# Reshaping a nanobody interface against a cytochrome P460 domain protein

The target was a cytochrome P460 domain-containing protein from Parasutterella excrementihominis. The site combined a loop near its N terminus with strands, helices and loops further along the chain.

Target sequence: MKNLVLFGIFSLAALSVNAQELLMSEPQDGWVHYSTSQYGGKISEKYIQGSVLEAVQSGKPFPYGSAVVGIEYEDEGGRKGRLIRFIQMEKVPDFGKSVPQSYRNGDWQYSSFTPQKRLITDDPVQRCMSCHKRASDTEFIFGFDSMKAFSENR

Starting nanobody (VHH): EVQLVESGGGLVQPGGSLRLSCAASGFTFTGIDEIHWVRRAPGKGEELVARIYLLSGYTYYADSVKGRFTISADISKNTAYLQMNSLRVEDTAVYYCARESYIFTPSGDYKIELHWGQGTLVTVSS

The two are predicted to dock like this:
Amino acid sequence: MKNLVLFGIFSLAALSVNAQELLMSEPQDGWVHYSTSQYGGKISEKYIQGSVLEAVQSGKPFPYGSAVVGIEYEDEGGRKGRLIRFIQMEKVPDFGKSVPQSYRNGDWQYSSFTPQKRLITDDPVQRCMSCHKRASDTEFIFGFDSMKAFSENR
Amino acid sequence: EVQLVESGGGLVQPGGSLRLSCAASGFTFTGIDEIHWVRRAPGKGEELVARIYLLSGYTYYADSVKGRFTISADISKNTAYLQMNSLRVEDTAVYYCARESYIFTPSGDYKIELHWGQGTLVTVSS
Repeated sequence: MKNLVLFGIFSLAALSVNAQELLMSEPQDGWVHYSTSQYGGKISEKYIQGSVLEAVQSGKPFPYGSAVVGIEYEDEGGRKGRLIRFIQMEKVPDFGKSVPQSYRNGDWQYSSFTPQKRLITDDPVQRCMSCHKRASDTEFIFGFDSMKAFSENR
Repeated sequence: EVQLVESGGGLVQPGGSLRLSCAASGFTFTGIDEIHWVRRAPGKGEELVARIYLLSGYTYYADSVKGRFTISADISKNTAYLQMNSLRVEDTAVYYCARESYIFTPSGDYKIELHWGQGTLVTVSS
């Protein structure tokens, strides 16, 4: 117990949240690290909800509410360096209707977050969308075949 | 001036209920908006509690609140809500509302406008 001042244990002023703080969906218990990649001087660890992985492995399409999270690190000689950002794909019902067709990857919403897990509002996600459009045959997910073949014993 | 104002917090006993409101002024909620409720408990970081996509009505809930909390919005009243039932001591936190809106740029990317409210304190104790 730090103080006997029981009123205002955590005053609103002491717990202020600035306009740029917004938590992403985080890998939690039941999320699976299904892939790691090295590209462009970065190491990316990819996570998916375990329940989503099970659905995909049974031959079902990604259900709405599916999320894939990539954690990007600097590549320091094959080792993870400084955390750069988090990247999230989330499948949201009807989201694609709000996206101009030339940028639309189905109903997948893309977002990125700082190392402090705050939403990056000016990240040019167009590059993510354009790159992932080349995976349209696999629900816009790179590493889809690896995901379907994934096993805990691997 | 763009504002989100939370209200409805207070002191409640375990098992009780509260309804939080998040009223927008200086802008209007639209179908492309997402509304988030985020909480910060003493000694803990921020936790995304609930989210609603206004276009589809699709919702997300943290596992810790599923079945007890319900997020909703009334675009015509420019207000979002968090109904909190079966409250527990662990739900004690400052609750913040956030609005996320997408703007497509001429370059074909989209930018995100993010607005936060000032928070409302919820205390659950005997």

All structures and binding effects here were computed predictions, and none was measured in an experiment. Numbering runs sequentially along each chain, without an antibody scheme. Every change was made in the nanobody, and each step was compared with the parent, the best design up to that point.

## CDR3 and its neighboring loops

Step 1 changed I to Y at position 32 and F to L at position 104. In CDR1, I32 had rested on target S98, while F104 in CDR3 lay against target V99 and P100. Predicted affinity decreased, and the variant could not be placed reliably. Crowding by tyrosine or poorer coverage by leucine could have been responsible.

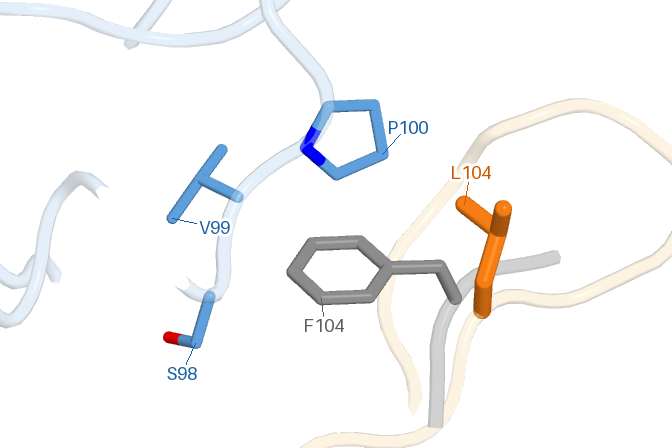
F to L at position 104, overlaid on the parent's pose, with the old side chain gray, the new one orange and target S98, V99 and P100 blue. Only one of the repeated predictions is pictured each time, with dashes for its possible hydrogen bonds; the description keeps to bonds found in a majority of the models.

Step 2 changed K to S at position 111, a CDR3 residue that only grazed target T121. The variant was a poorer predicted binder. Its pose was uncertain, and so faint a contact did not explain the loss.

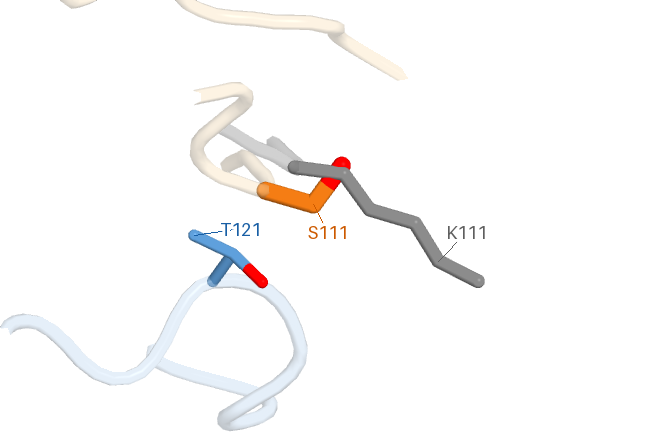
K to S at position 111, on the parent's pose beside target T121.

Step 3 changed Y to L at position 102, F to Y at 104, G to F at 108 and Y to F at 110. Y102 had hydrogen-bonded to target Q109, and the G108 backbone to target Y103. F104 had covered target V99 and P100, and binder Y110 met target V125 and M129. The combination underperformed in silico, with no dependable pose. Replacing a flexible glycine may have strained CDR3, but no change was isolated.

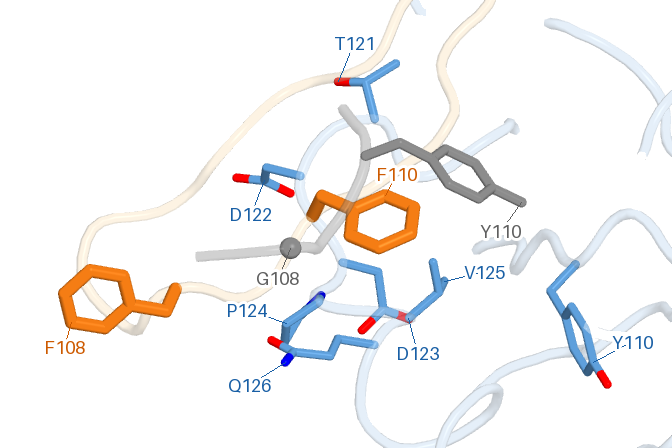
Y to F at position 110 and G to F at 108, on the parent's pose near target D123, V125 and Q126.

Step 4 changed S to K at position 56 and S to M at 107. S56 in CDR2 had nestled against target P93 and D94, hydrogen-bonding to the P93 backbone, while S107 brushed target Y103 and Q126. The pair was expected to reduce affinity. No clear pose emerged, possibly because a long lysine could not reproduce serine's short-reach bond.

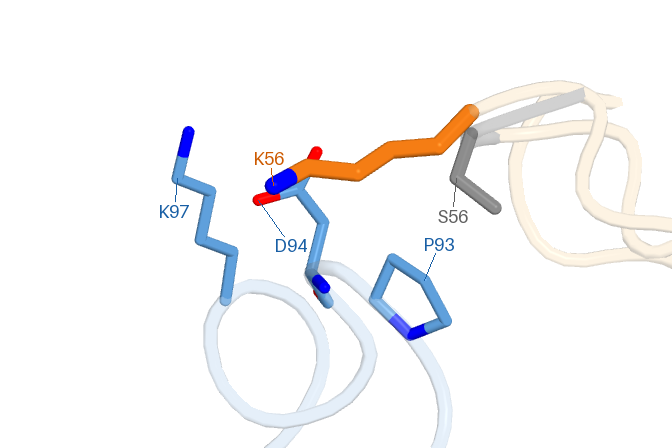
S to K at position 56, on the parent's pose by target P93, D94 and K97.

Step 5 changed Y to Q at position 102, where tyrosine had leaned on target Q109 and hydrogen-bonded to it. Predicted affinity increased, and Q102 was carried forward. Glutamine touched target F95 and Q109. Elsewhere, binder L48 and R51 reached target S25 and binder Y53 met target F95, although Y53 and Y58 lost hydrogen bonds. A slimmer polar side chain may have let the surrounding interface settle more comfortably.

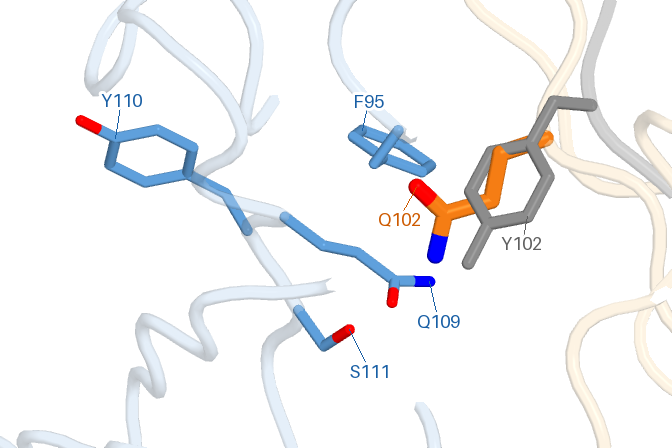
Y to Q at position 102, with target F95, Q109, Y110 and S111.

## The CDR2 edge and the CDR3 flank

Step 6 changed Y to M at position 58 and D to I at 109. The Y58 ring had spanned target G65, V92 and P93, whereas D109 merely skimmed target Q126. Predicted affinity fell sharply, and the pose was unresolved. Losing the ring seemed the likelier cause, though isoleucine could also have disturbed CDR3.

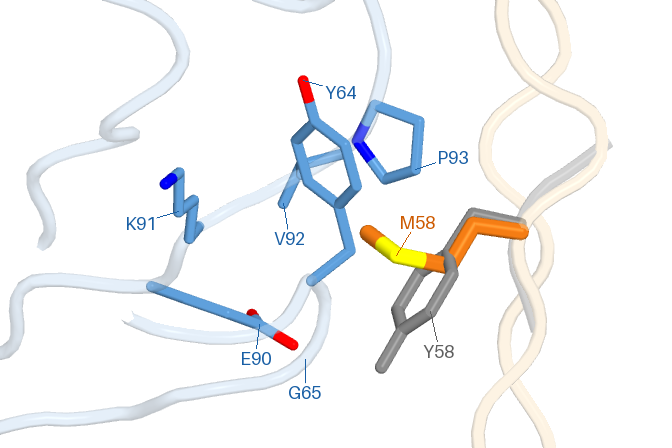
Y to M at position 58, on the parent's pose against target G65, V92 and P93.

Step 7 changed E to S at position 34, Y to N at 58, F to V at 104 and I to N at 112. E34 had hydrogen-bonded to target Q109, and Y58 covered the patch around target P93. F104 had contacted target V99, P100, Y103 and M129, and I112 lay on target L119 and T121. This was a far poorer predicted binder, without a credible pose. Stripping nonpolar surface from several contacts at once probably contributed.

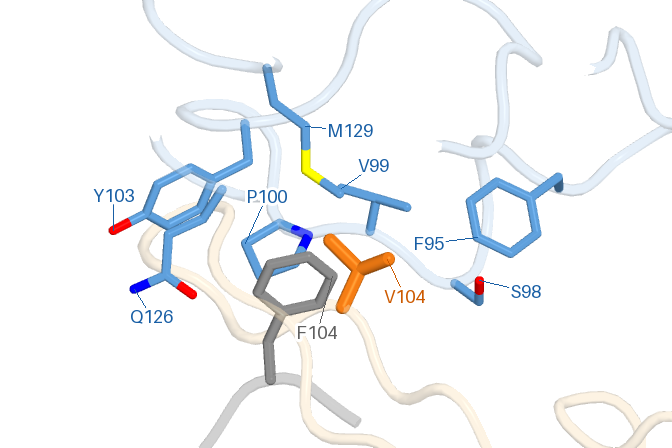
F to V at position 104, on the parent's pose among target V99, P100, Y103 and M129.

Step 8 changed S to W at position 56 and I to Q at 112. The serine had bonded to the backbone of target P93, and the isoleucine rested on target L119 and T121. These changes were expected to hurt badly. No reliable placement was found. Tryptophan may have been too bulky, or glutamine too polar for its neighbors.

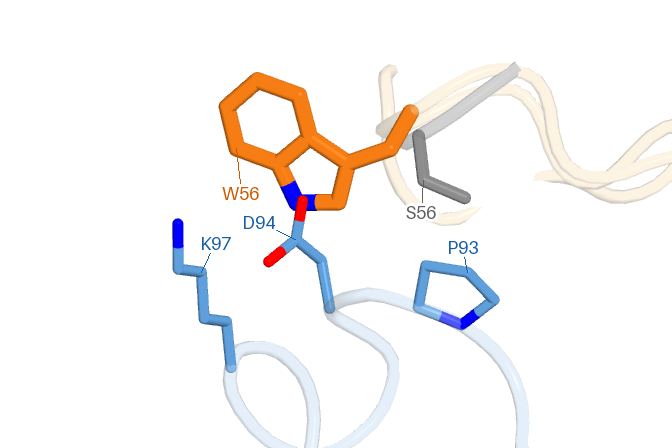
S to W at position 56, on the parent's pose next to target P93, D94 and K97.

Step 9 changed E to L at position 34 and Y to F at 110. E34 had hydrogen-bonded to target Q109, and the tyrosine touched target V125. The variant outperformed the parent in silico, so both changes were kept. F110 lay across target V125, Q126 and M129, while L34 hardly reached target Q109. The contacts with target S25 disappeared, as did a salt bridge from binder E46 to target R118. A ring without a hydroxyl plausibly suited the largely nonpolar helical patch, but the credit could not be divided.

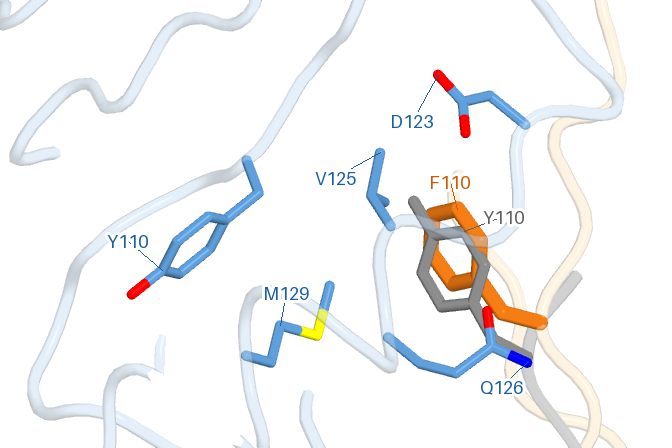
Y to F at position 110, with target V125, Q126 and M129.

Step 10 changed only Y to S at position 58, where the ring had covered target G65, V92 and P93. Predicted affinity decreased steeply. Serine retained just P93, and a new contact between binder L114 and target L22 did not compensate. This isolated change suggested that the glycine, valine and proline surface needed a broad side chain over it.

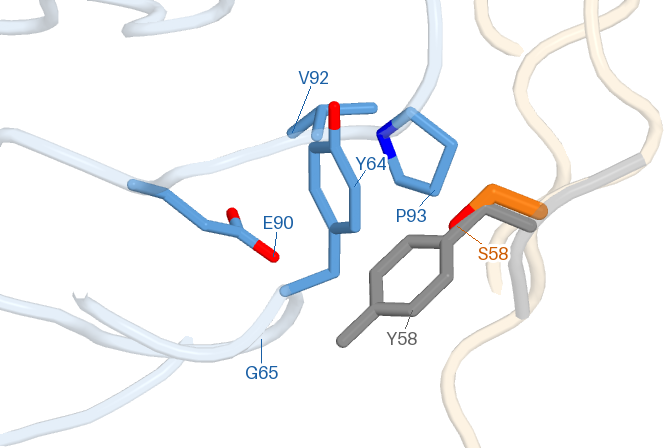
Y to S at position 58, with target G65, V92 and P93.

## The target's strands and adjoining helices

Step 11 changed L to E at position 34, L to P at 55, E to D at 100 and D to G at 109. L55 had touched target K97 and E100 target L119, while L34 and D109 made glancing contact with target Q109 and Q126, respectively. The set was expected to reduce affinity greatly, and it yielded no trustworthy pose. Proline and glycine might have altered the loop shapes, and aspartate had less reach toward target L119.

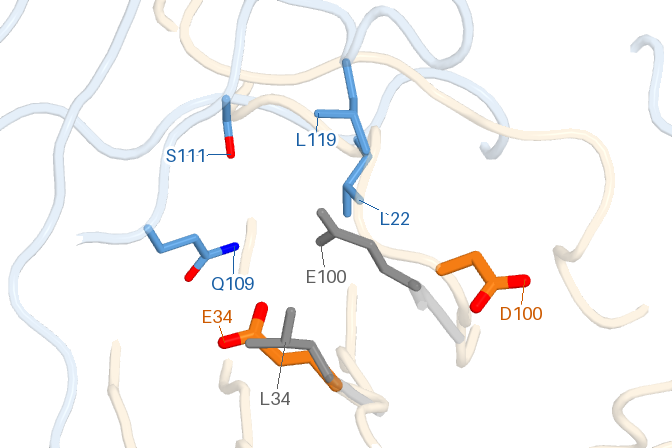
E to D at position 100 and L to E at 34, on the parent's pose near target L22, Q109 and L119.

Step 12 changed Y to F at position 53, S to Y at 56, F to W at 110 and L to H at 114. Y53 had contacted target V92 and F95 and hydrogen-bonded to target S98. S56 had bonded to target P93, F110 covered the helix around target V125, and L114 met target T121. The variant underperformed severely in silico and could not be positioned with confidence. Extra bulk at 56 and 110 was one possible cause, the missing hydroxyl at 53 another.

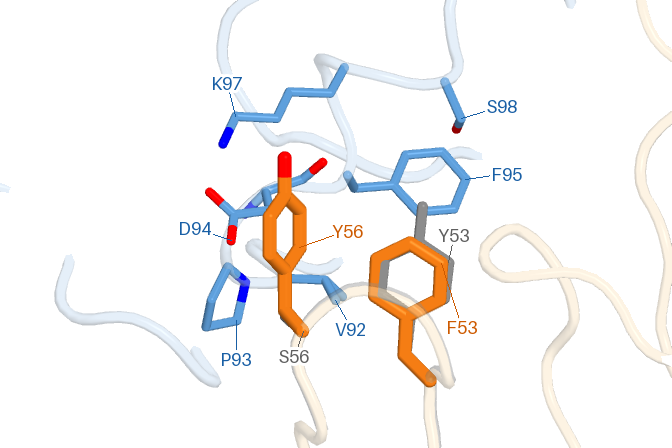
S to Y at position 56 and Y to F at 53, on the parent's pose along target V92 through F95, K97 and S98.

Step 13 changed Y to F at position 58, Q to Y at 102, F to L at 110 and I to P at 112. Y58 and F110 had covered the patches around target P93 and V125, and Q102 touched target Q109. I112 had contacted target L119 and T121, sharing a backbone hydrogen bond with the latter. Predicted affinity decreased. In a shifted pose, F58 met target Y64, G65 and P93, Y102 bonded to target Q109, and the L110 backbone bonded to target V125 and Q126. Proline, which has no amide hydrogen, still touched target T121 but lost the bond, which may have helped displace the loop.

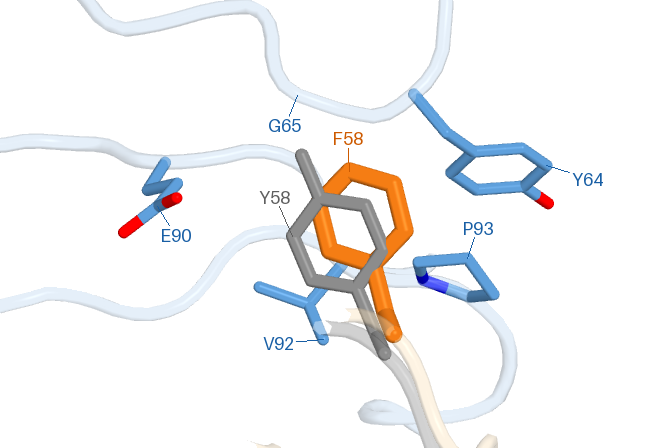
Y to F at position 58, with target Y64, G65 and P93.

Step 14 changed I to T at position 32, F to M at 104, D to S at 109 and F to M at 110. I32 had touched target S98, and D109 grazed target Q126. F104 had met target V99, P100, Y103 and M129, and F110 target V125, Q126 and M129. The result was a poorer predicted binder. T32 kept its contact and the S109 backbone bonded to target Q126, but M104 lost target V99 and M129, and M110 lost target Q126. Flexible methionines probably covered this surface less well than rings.

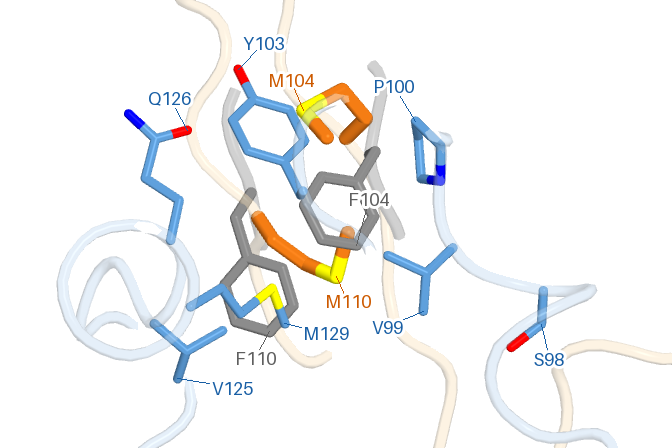
F to M at positions 104 and 110, with target V99, P100, Y103, V125 and M129.

Step 15 changed T to S at position 105 and F to Y at 110. T105 had no persistent partner, while F110 sat on target V125, Q126 and M129. Predicted affinity dropped markedly, leaving the pose undefined. Burying a hydroxyl may have been costly, though earlier parents had accommodated tyrosine here, so the size of the loss remained unexplained.

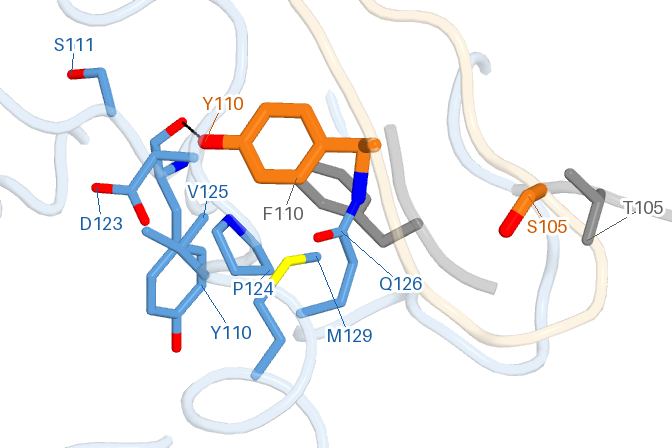
F to Y at position 110 and T to S at 105, on the parent's pose with target V125, Q126 and M129.

Step 16 changed L to E at position 34, E to F at 100, T to S at 105 and S to M at 107. L34 had brushed target Q109 and E100 lay against target L119, while the other two lacked lasting contacts. Together the changes were expected to enhance affinity, and all were kept. F100 bridged target L22 and L119, E34 bonded to target Q109, and S105 and M107 lightly touched target Y103. The links to target S25 and R118 returned, although binder F104, I112 and L114 each gave up some packing. A phenyl ring between leucines offered a plausible but unisolated explanation.

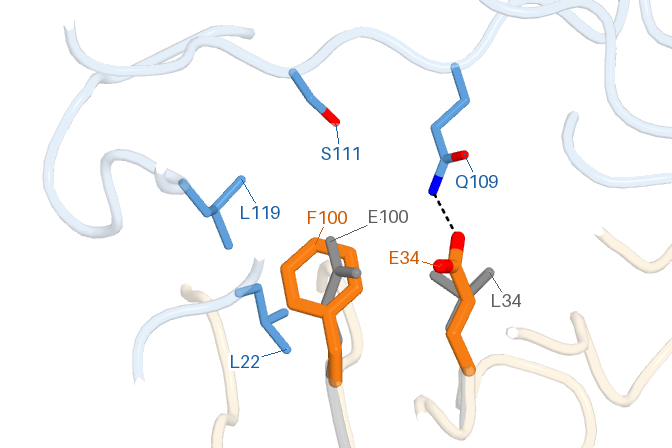
E to F at position 100 and L to E at 34, with target L22, Q109 and L119.

## The interface as a whole

Step 16 gave the best design, a far better predicted binder than the start, with a moderately confident modelled interface. It differed from the start by F100, Q102, S105, M107 and F110, all in CDR3.

Final sequence: EVQLVESGGGLVQPGGSLRLSCAASGFTFTGIDEIHWVRRAPGKGEELVARIYLLSGYTYYADSVKGRFTISADISKNTAYLQMNSLRVEDTAVYYCARFSQIFSPMGDFKIELHWGQGTLVTVSS

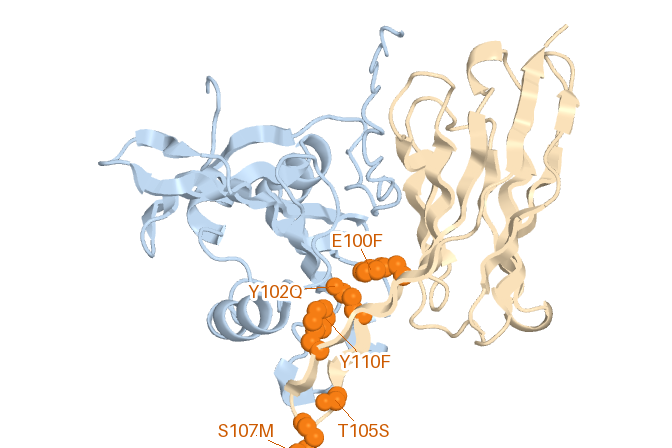
The final complex, with the target pale blue, the binder pale orange and side chains that differ from the start as orange spheres.

The predictions favored aromatic cover of the target's nonpolar patches: Y58 over target G65, V92 and P93, F104 against target V99, P100 and M129, F110 on target V125, and F100 between target L22 and L119. Of these, only Y58 was tested alone. They also favored glutamine over tyrosine at 102 and lysine over serine at 111. Every parent kept a small hydrogen-bonding S56 by target P93 and a nonpolar I112 by target T121. In the best model, binder R51 and E46 formed salt bridges with target E90 and R118, while position 34 had accepted either glutamate or leucine.

The clearest thing to avoid was a small side chain at 58. On the weaker evidence of combined changes, the predictions also disfavored bulk at 56, nonaromatic residues at 104, and polar residues or proline at 112.